Mutating a nanobody against a Bacillus YolD-like protein

Target, a YolD-like family protein from Bacillus: MYDSSHKIRGILEDLNKLPKPIVTEDMREQLERSLIYSMQTKEEIDISYYRDGHISNMYINVLHIEPMTKTVYCTDAFGLNTEFKFDELVNIAD

Starting nanobody (VHH), numbered sequentially along the chain: EVQLVESGGGLVQAGGSLRLSCAASGSTSGILIMGWYRQAPGKQRVVVASITSGGSTYYSNSVKGRFTISRDNAKNTVYLQMNSLKPEDTAVYYCWLWKLGGDTYWGQGTQVTVSS

Predicted complex (target, then binder):
């Protein structure tokens, strides 16, 4: 059963969210080249993505880019399938 | 702007072969990936194959071992060699490409019909 602080916790969680970072044209082009590099070489790349107010990192191998839905299909470091909308990607970490 | 023109579609018997071509023209610098999608009657358009500017290929599971994608970068042309064709391969085949920093582009489609 929720207590009287439930609304306050929801407000505090919202205050911890970051706005989506600005991705410059140079950063977008670097991202595109890195995605293609992973597809070509089968090497992992370290990406950053923005989801639900947070920036997270993941190593991925890019399998395919779906142009109709703007979706990057990939595998994670454990070989499990995952996907990102292109608009969720904010940079390539190192 | 980029224009894509497909050719090579037609009617073929099951077990036969066809070769599709797609030529890109216009502002063709910076093409990163070219490929093929297909749309069967009443179904969504789905990936068939793609190829990067460096020659790395991707195939859907339904065409692996039967279809081969290739690319002539000097002509900005992509080819799809379709062997061992089945009636389930009947669809409109669409060429597409992705250009650096830009949008994706689509061709008008070419009909492939495989009869039993």
């Amino acid at each position: 059963m929720y207590d009287s602080s439930h609304k306050i916790r929801g407000i505090l969680e919202d205050l911890n969210k970051l706005p989506k970072p600005i991705v410059t044209e140079d950063m977008r082009e670097q991202l595109e080249r890195s995605l293609i590099y992973s597809m070509q070489t089968k090497e992992e790349i370290d990406i950053s993505y923005y989801r639900d107010g947070h920036i997270s990192n993941m190593y991925i191998n890019v399998l395919h880019i779906e142009p109709m839905t703007k979706t990057v299909y990939c595998t994670d470091a454990f070989g499990l399938n995952t996907e990102f909308k292109f608009d969720e990607l904010v940079n390539i970490a190192d | 702007e980029v224009q894509l023109v497909e050719s090579g579609g037609g009617l073929v018997q099951a077990g036969g072969s066809l070769r599709l071509s797609c030529a890109a023209s216009g502002s063709t610098s910076g093409i990163l990936i070219m490929g093929w999608y297909r749309q069967a009657p009443g179904k969504q358009r789905v990936v068939v194959a793609s190829i990067t500017s460096g020659g790395s290929t991707y195939y859907s599971n339904s065409v692996k071992g039967r279809f081969t994608i290739s690319r002539d970068n000097a002509k900005n042309t992509v080819y799809l060699q379709m062997n061992s064709l089945k009636p389930e391969d009947t669809a409109v085949y669409y060429c597409w490409l992705w250009k650096l920093g830009g949008d994706t582009y689509w061709g008008q489609g070419t009909q492939v019909t495989v009869s039993s």

All structures and effects here were predicted by computation, and none was measured by experiment.

1. G30K + W98Y did essentially nothing to predicted binding and was not kept. Position 30, in CDR1, made no stable contact as glycine or lysine. In CDR3, Trp98 had lain against target Glu32, Ile65 and Phe86. The smaller tyrosine lost Ile65 but added a hydrogen bond to Glu32, perhaps an even trade.

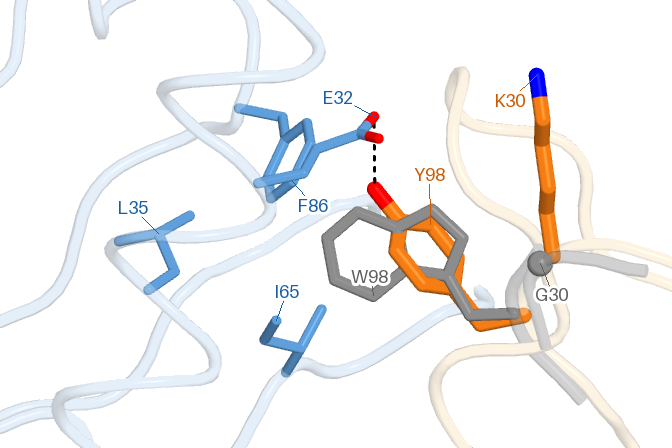
W98Y and G30K with target Glu32, Leu35, Ile65 and Phe86, the old side chains in gray, the new in orange and the target's residues in blue. Dashes in these pictures mark polar contacts in a single prediction; the text goes by what most predictions agree on, which may be fewer bonds.

2. With Y58R installed, the nanobody was predicted to be an inferior binder. Tyr58, in CDR2, had rested against His64 on a target strand. The mutant could not be placed reliably, but a flexible, charged arginine probably substituted poorly for a flat ring.

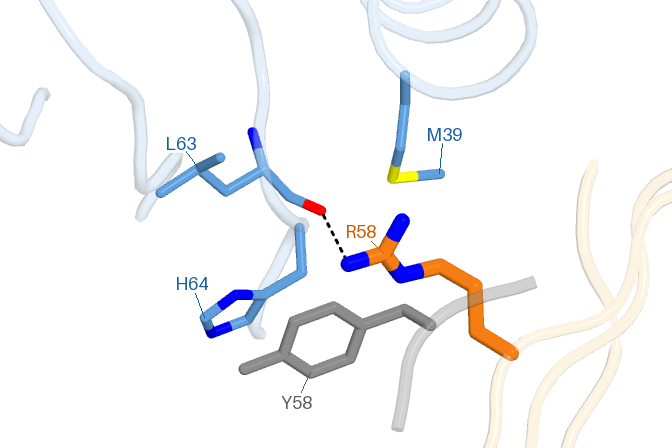
Y58R with target Met39, Leu63 and His64.

3. The model said that G30R + Y58F + T104I strengthened the interface, and this mutant became the baseline. Arg30 formed a salt bridge with Glu29 on a target helix, although it also approached the like-charged Arg33. Phe58 kept a ring against target His64, and Ile104 in CDR3 touched target Pro67 as threonine had. The salt bridge was a plausible contributor, but no mutation was tested alone.

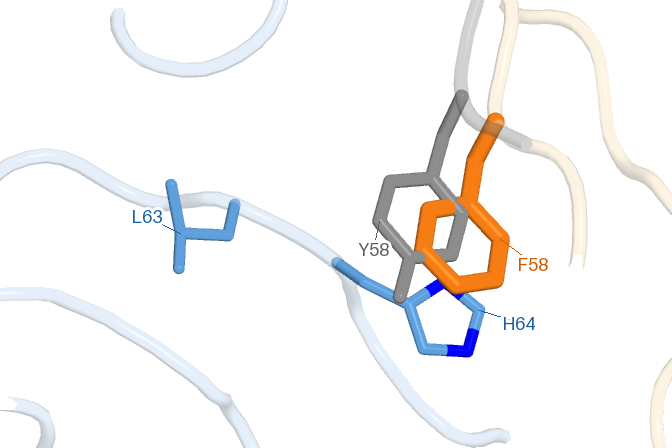
Y58F with target Leu63 and His64.

4. The predicted binding outcome for S56M, compared with the baseline, was a large loss. Ser56, in CDR2, had hydrogen-bonded to the backbone of target Gln40. Methionine still touched Gln40 but had no hydroxyl to offer, and the backbone bond from the binder's Gly54 to Gln40 also disappeared. This helix seemed to favor a small polar neighbor.

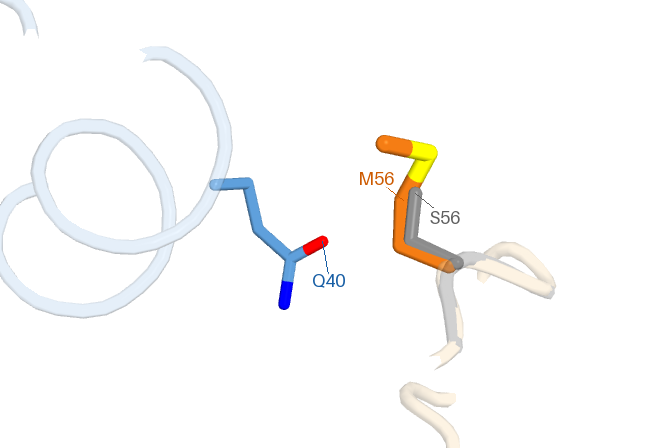
S56M with target Gln40, the old binder laid onto the new pose.

5. The outcome of S50H + S53I + G102S for modelled engagement of the target was an improvement, and all three were carried forward. In CDR2, Ser50 had only grazed target His64, whereas His50 lay against it and hydrogen-bonded to the backbone of Ile65. Position 53 stayed at the fringe of target Gln40. In CDR3, Ser102 kept glycine's backbone bond to target Glu32 and added a side-chain bond. Either new hydrogen bond may have helped.

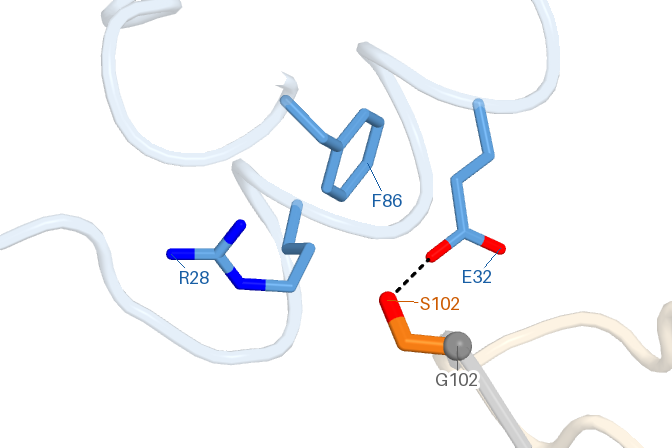
G102S with target Arg28, Glu32 and Phe86.

6. G54T + W98R sharply reduced predicted binding and left no dependable model of the complex. Gly54 had bonded to target Gln40 through its backbone, while Trp98 now hydrogen-bonded to target Glu32 and covered Ile65, Pro67 and Phe86. Arginine probably suited that greasy patch poorly, though threonine may have shared the blame.

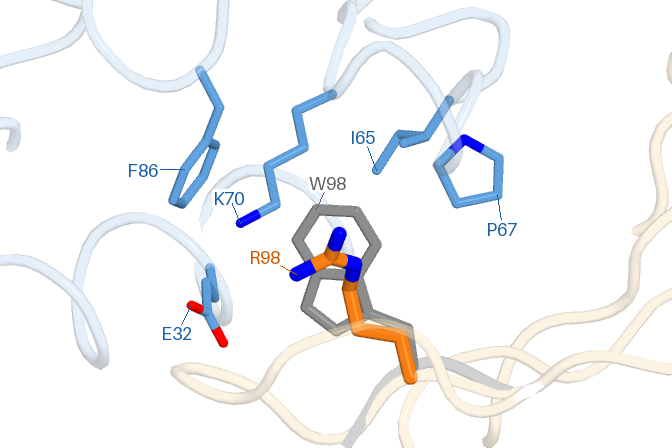
W98R with target Glu32, Ile65, Pro67, Lys70 and Phe86, the mutant laid onto the earlier design's pose.

7. With K99M installed, the nanobody was a superior binder in the prediction and became the baseline. This CDR3 position only brushed target Glu32 before and after, so its own contacts did not explain the gain. Elsewhere, the binder's Leu32 reached target Glu32, its Trp98 and Ser102 reached target Lys70, and its Arg30 no longer sat near target Arg33. The loops may have settled differently.

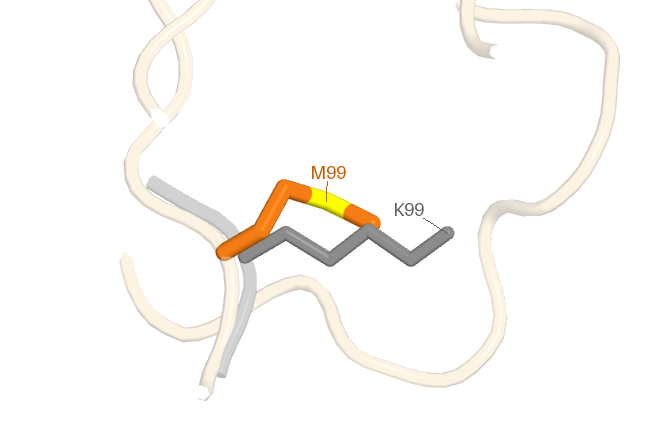
K99M, with no target residue close enough to be drawn.

8. According to the model, L32N greatly weakened the interface. The binder's Leu32, in CDR1, had leaned on target Glu32 and Ile36, whereas asparagine held no lasting contact. Arg30 switched its salt bridge from target Glu29 to Glu32, and Trp98 lost its hydrogen bond to Glu32. A hydrophobic side chain here apparently helped seat the binder on the helix.

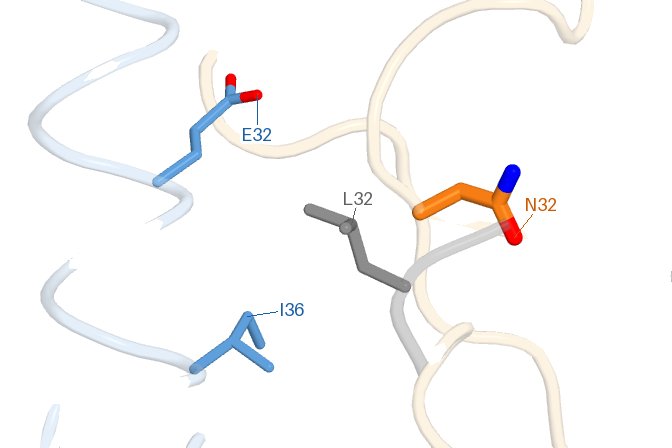
L32N with target Glu32 and Ile36.

9. For T52A + G54Q + S102R, the computed binding outcome was a heavy loss, with no trustworthy placement of the binder. In CDR2, Thr52 had touched target Ile36, Met39 and Gln40, and both it and Gly54 had hydrogen-bonded to Gln40. Ser102 had bonded to target Glu32 and Lys70. Two useful hydroxyls were removed together, so the damage could not be assigned to one site.

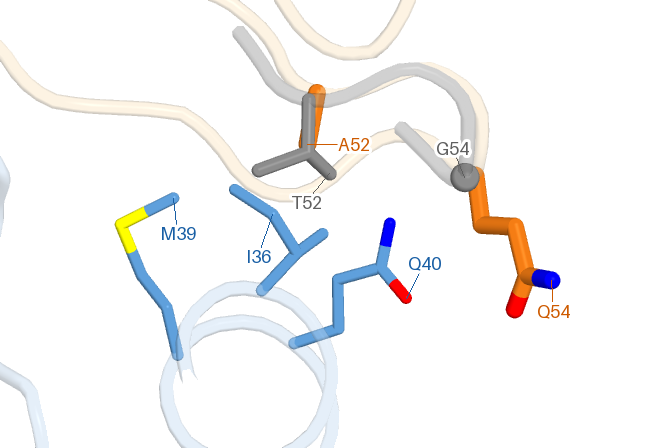
T52A and G54Q with target Ile36, Met39 and Gln40.

10. The outcome of S56M on the current baseline was again a large loss in predicted engagement. Here serine had hydrogen-bonded to the backbone of target Met39. Methionine kept only the contact with Gln40, while the binder's His50 lost target His64 and its Thr52 lost Ile36. The bulkier side chain may have displaced CDR2.

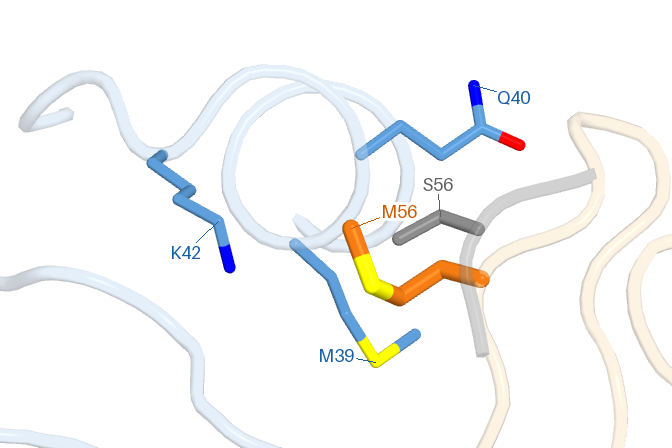
S56M with target Met39, Gln40 and Lys42.

11. W98V cut predicted binding severely, and no convincing complex emerged. Tryptophan had spanned target Ile65, Pro67, Lys70 and Phe86 while hydrogen-bonding to Glu32. Valine is hydrophobic too, but it is short and has no side-chain donor. Together with the tolerated tyrosine in mutant 1, this suggested a need for a large ring able to hydrogen-bond.

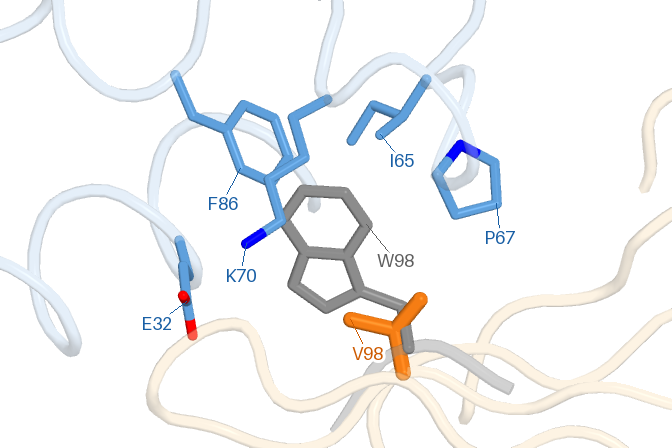
W98V with target Glu32, Ile65, Pro67, Lys70 and Phe86.

12. With G54L installed, the nanobody was predicted to be an equivalent binder, and the baseline stood. Leucine exchanged glycine's backbone bond to target Gln40 for side-chain contact with Ile36 and Gln40. The binder's Ser56 gained a backbone bond to Gln40, but its Thr52 lost hold of that residue. These changes seemed to cancel.

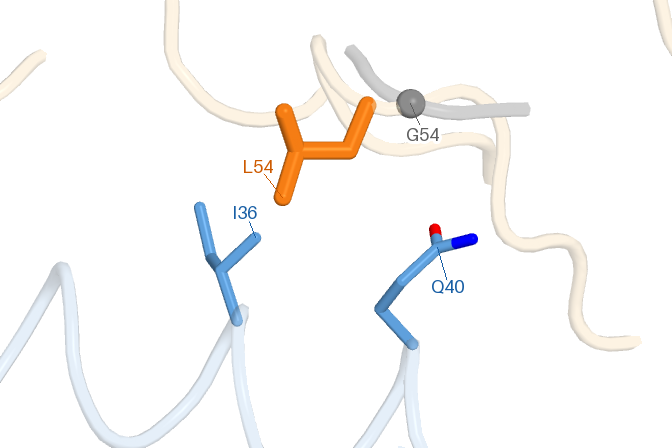
G54L with target Ile36 and Gln40.

13. The model said that I33L + F58Y + I104T left the interface about as strong, and the mutant was not adopted. In CDR1, Leu33 kept isoleucine's contact with target Ile65 but lost Ile36. Tyr58 added a hydrogen bond to target His64, while Thr104 gave up target Pro67 and Lys70. Small gains may have offset small losses.

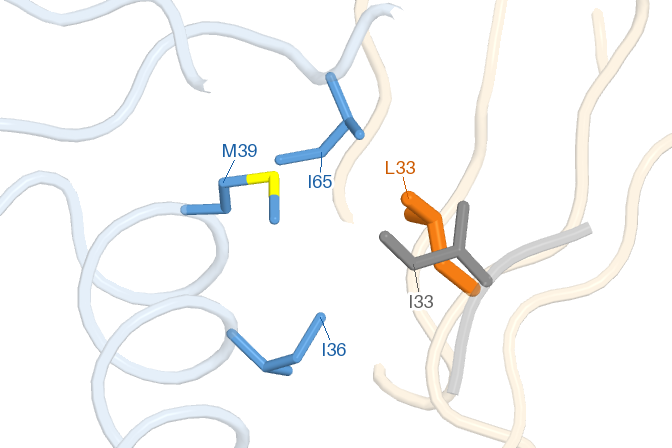
I33L with target Ile36, Met39 and Ile65.

14. Relative to the baseline, the predicted binding outcome for G54L + F58Y was a gain, and both were kept. Leu54 again lay against target Ile36 and Gln40, and Tyr58 rested on target His64 as phenylalanine had. Since G54L alone had been neutral, the restored tyrosine appeared to help in this setting. It showed no hydrogen bond this time, so the contacts left the reason unclear.

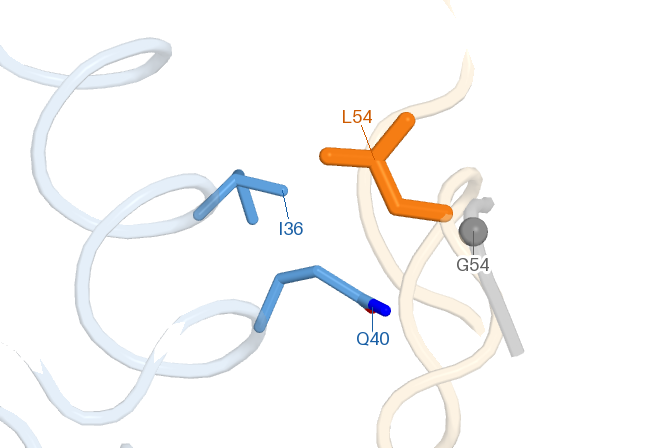
G54L with target Ile36 and Gln40.

15. The outcome of G101R + S102R + I104Y for computed engagement was a large loss, and the binder's position became uncertain. Gly101 and Ser102 had held target Glu32 through their backbones, and Ser102 and Ile104 had contacted target Lys70. Despite the acidic residues nearby, three larger side chains may have crowded CDR3 or brought positive charge too near the target's Arg28 and Lys70.

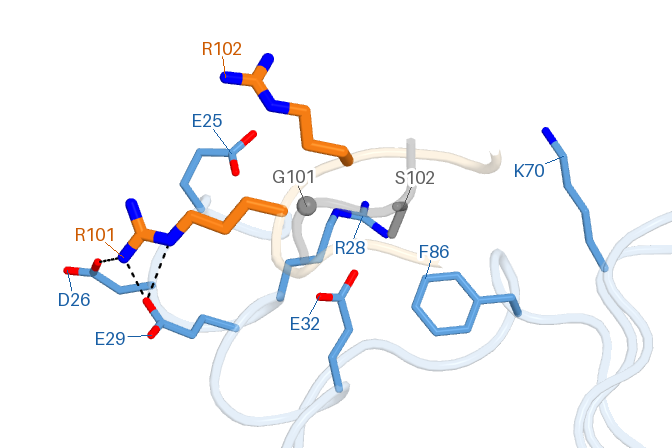
G101R and S102R with target Glu25, Arg28, Glu29, Glu32, Lys70 and Phe86.

16. G101N + S102D strongly reduced predicted binding. Both positions kept their backbone bonds to target Glu32, and Asn101 reached target Glu25. Asp102 formed a salt bridge with target Lys70, but it put a negative charge beside Glu32, where serine had donated a hydrogen bond. The binder's Trp98 also lost its bond to Glu32. Repulsion may have outweighed the salt bridge, although the loss of glycine could also have mattered.

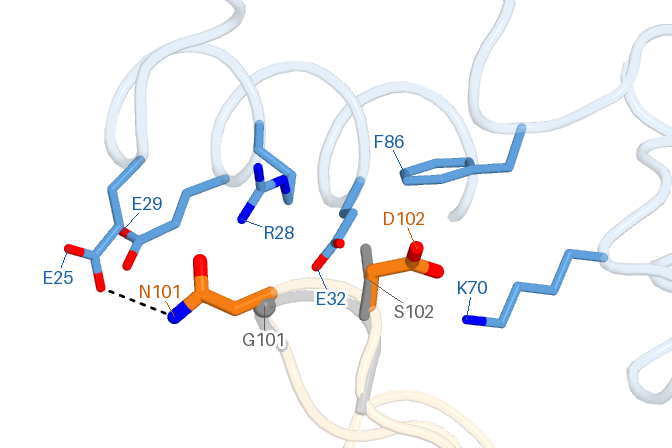
S102D and G101N with target Glu25, Arg28, Glu29, Glu32, Lys70 and Phe86.

17. With L32N + W98H + S102R installed, the nanobody was expected to be a far inferior binder, and no reliable complex was found. All three original residues had contacted target Glu32. L32N had already been costly alone, and histidine probably covered less of the target's Ile65, Pro67 and Phe86 than tryptophan had.

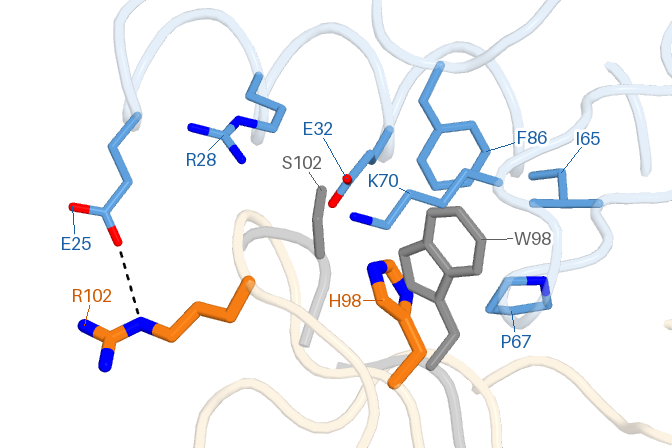
W98H and S102R with target Glu25, Arg28, Glu32, Ile65, Pro67, Lys70 and Phe86.

18. In the model, R30H + L54I + L100F weakened the interface greatly and left the binding mode unresolved. Arg30 had paired with target Glu29, which the shorter, mostly neutral histidine would do poorly. Leu54 had touched target Ile36 and Gln40, and Leu100 in CDR3 had nestled among target Glu29, Glu32 and Arg33. A change of shape at either leucine might also have hurt.

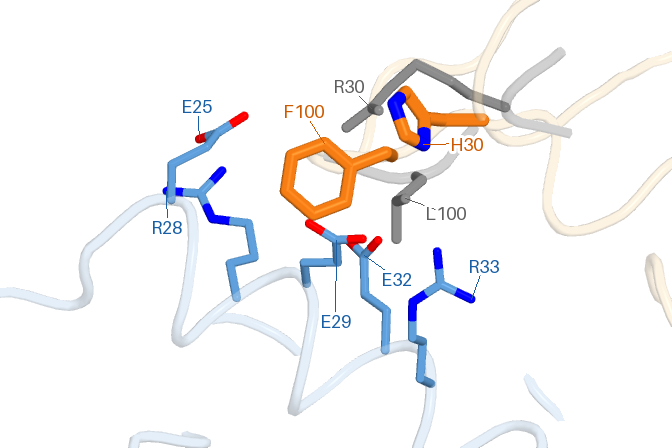
L100F and R30H with target Glu25, Arg28, Glu29, Glu32 and Arg33.

19. The predicted binding outcome for I53T + W98Y + L100Y was a steep loss, without a credible bound structure. Ile53 had made no stable contact, and Tyr98 had been tolerated in mutant 1. Suspicion therefore fell on a bulky ring replacing Leu100 against the target helix, as in mutant 18. This was never tested alone, however, and Trp98 had gained contacts since mutant 1.

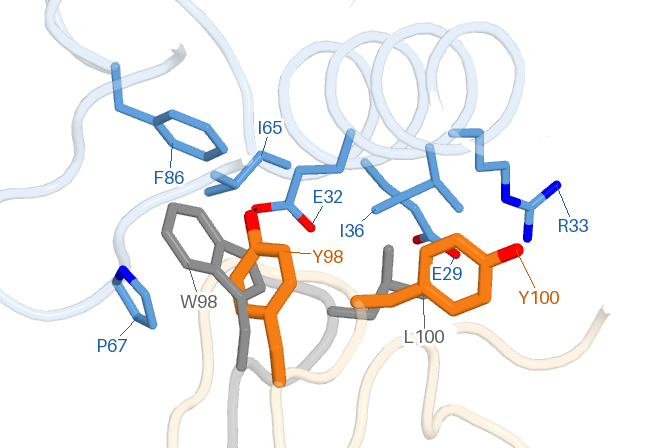
W98Y and L100Y with target Glu29, Glu32, Arg33, Ile36, Ile65, Pro67 and Phe86.

The best design was mutant 14, which carried G30R + S50H + S53I + G54L + K99M + G102S + T104I, with Tyr58 restored. It had a confidently modelled interface and was predicted to bind far better than the starting nanobody.

Its sequence: EVQLVESGGGLVQAGGSLRLSCAASGSTSRILIMGWYRQAPGKQRVVVAHITILGSTYYSNSVKGRFTISRDNAKNTVYLQMNSLKPEDTAVYYCWLWMLGSDIYWGQGTQVTVSS

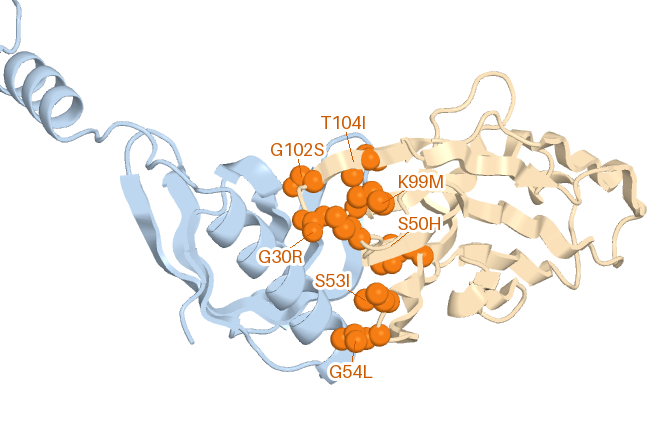
The final complex, with the target in pale blue, the binder in pale orange and the side chains that differ from the start as orange spheres.

The predictions favored a binder that gripped both the target's helix from Glu29 to Gln40 and its stretch from His64 to Lys70. Bridging them, binder position 98 needed a large aromatic side chain, with tryptophan covering target Ile65, Pro67, Lys70 and Phe86 and bonding to Glu32. Along the helix, the favored binder residues were hydrophobic leucines at 32 and 100, a compact Gly101 and Ser102 bonding to target Glu32, Arg30 paired with target Glu29, and a small polar Ser56 beside target Met39 and Gln40. Thr52 and Leu54 covered target Ile36. Against target His64, the models favored rings at binder positions 50 and 58, while framework Val47 and Trp106 met target Pro67. Methionine was preferred to lysine at binder position 99, despite little direct contact.

The clearest things to avoid were single mutations predicted to weaken binding: valine at 98, asparagine at 32, methionine at 56 and arginine at 58. Charged residues at 102 and aromatic rings at 100 were also disfavored, but only in combination with other mutations, so those warnings were less certain.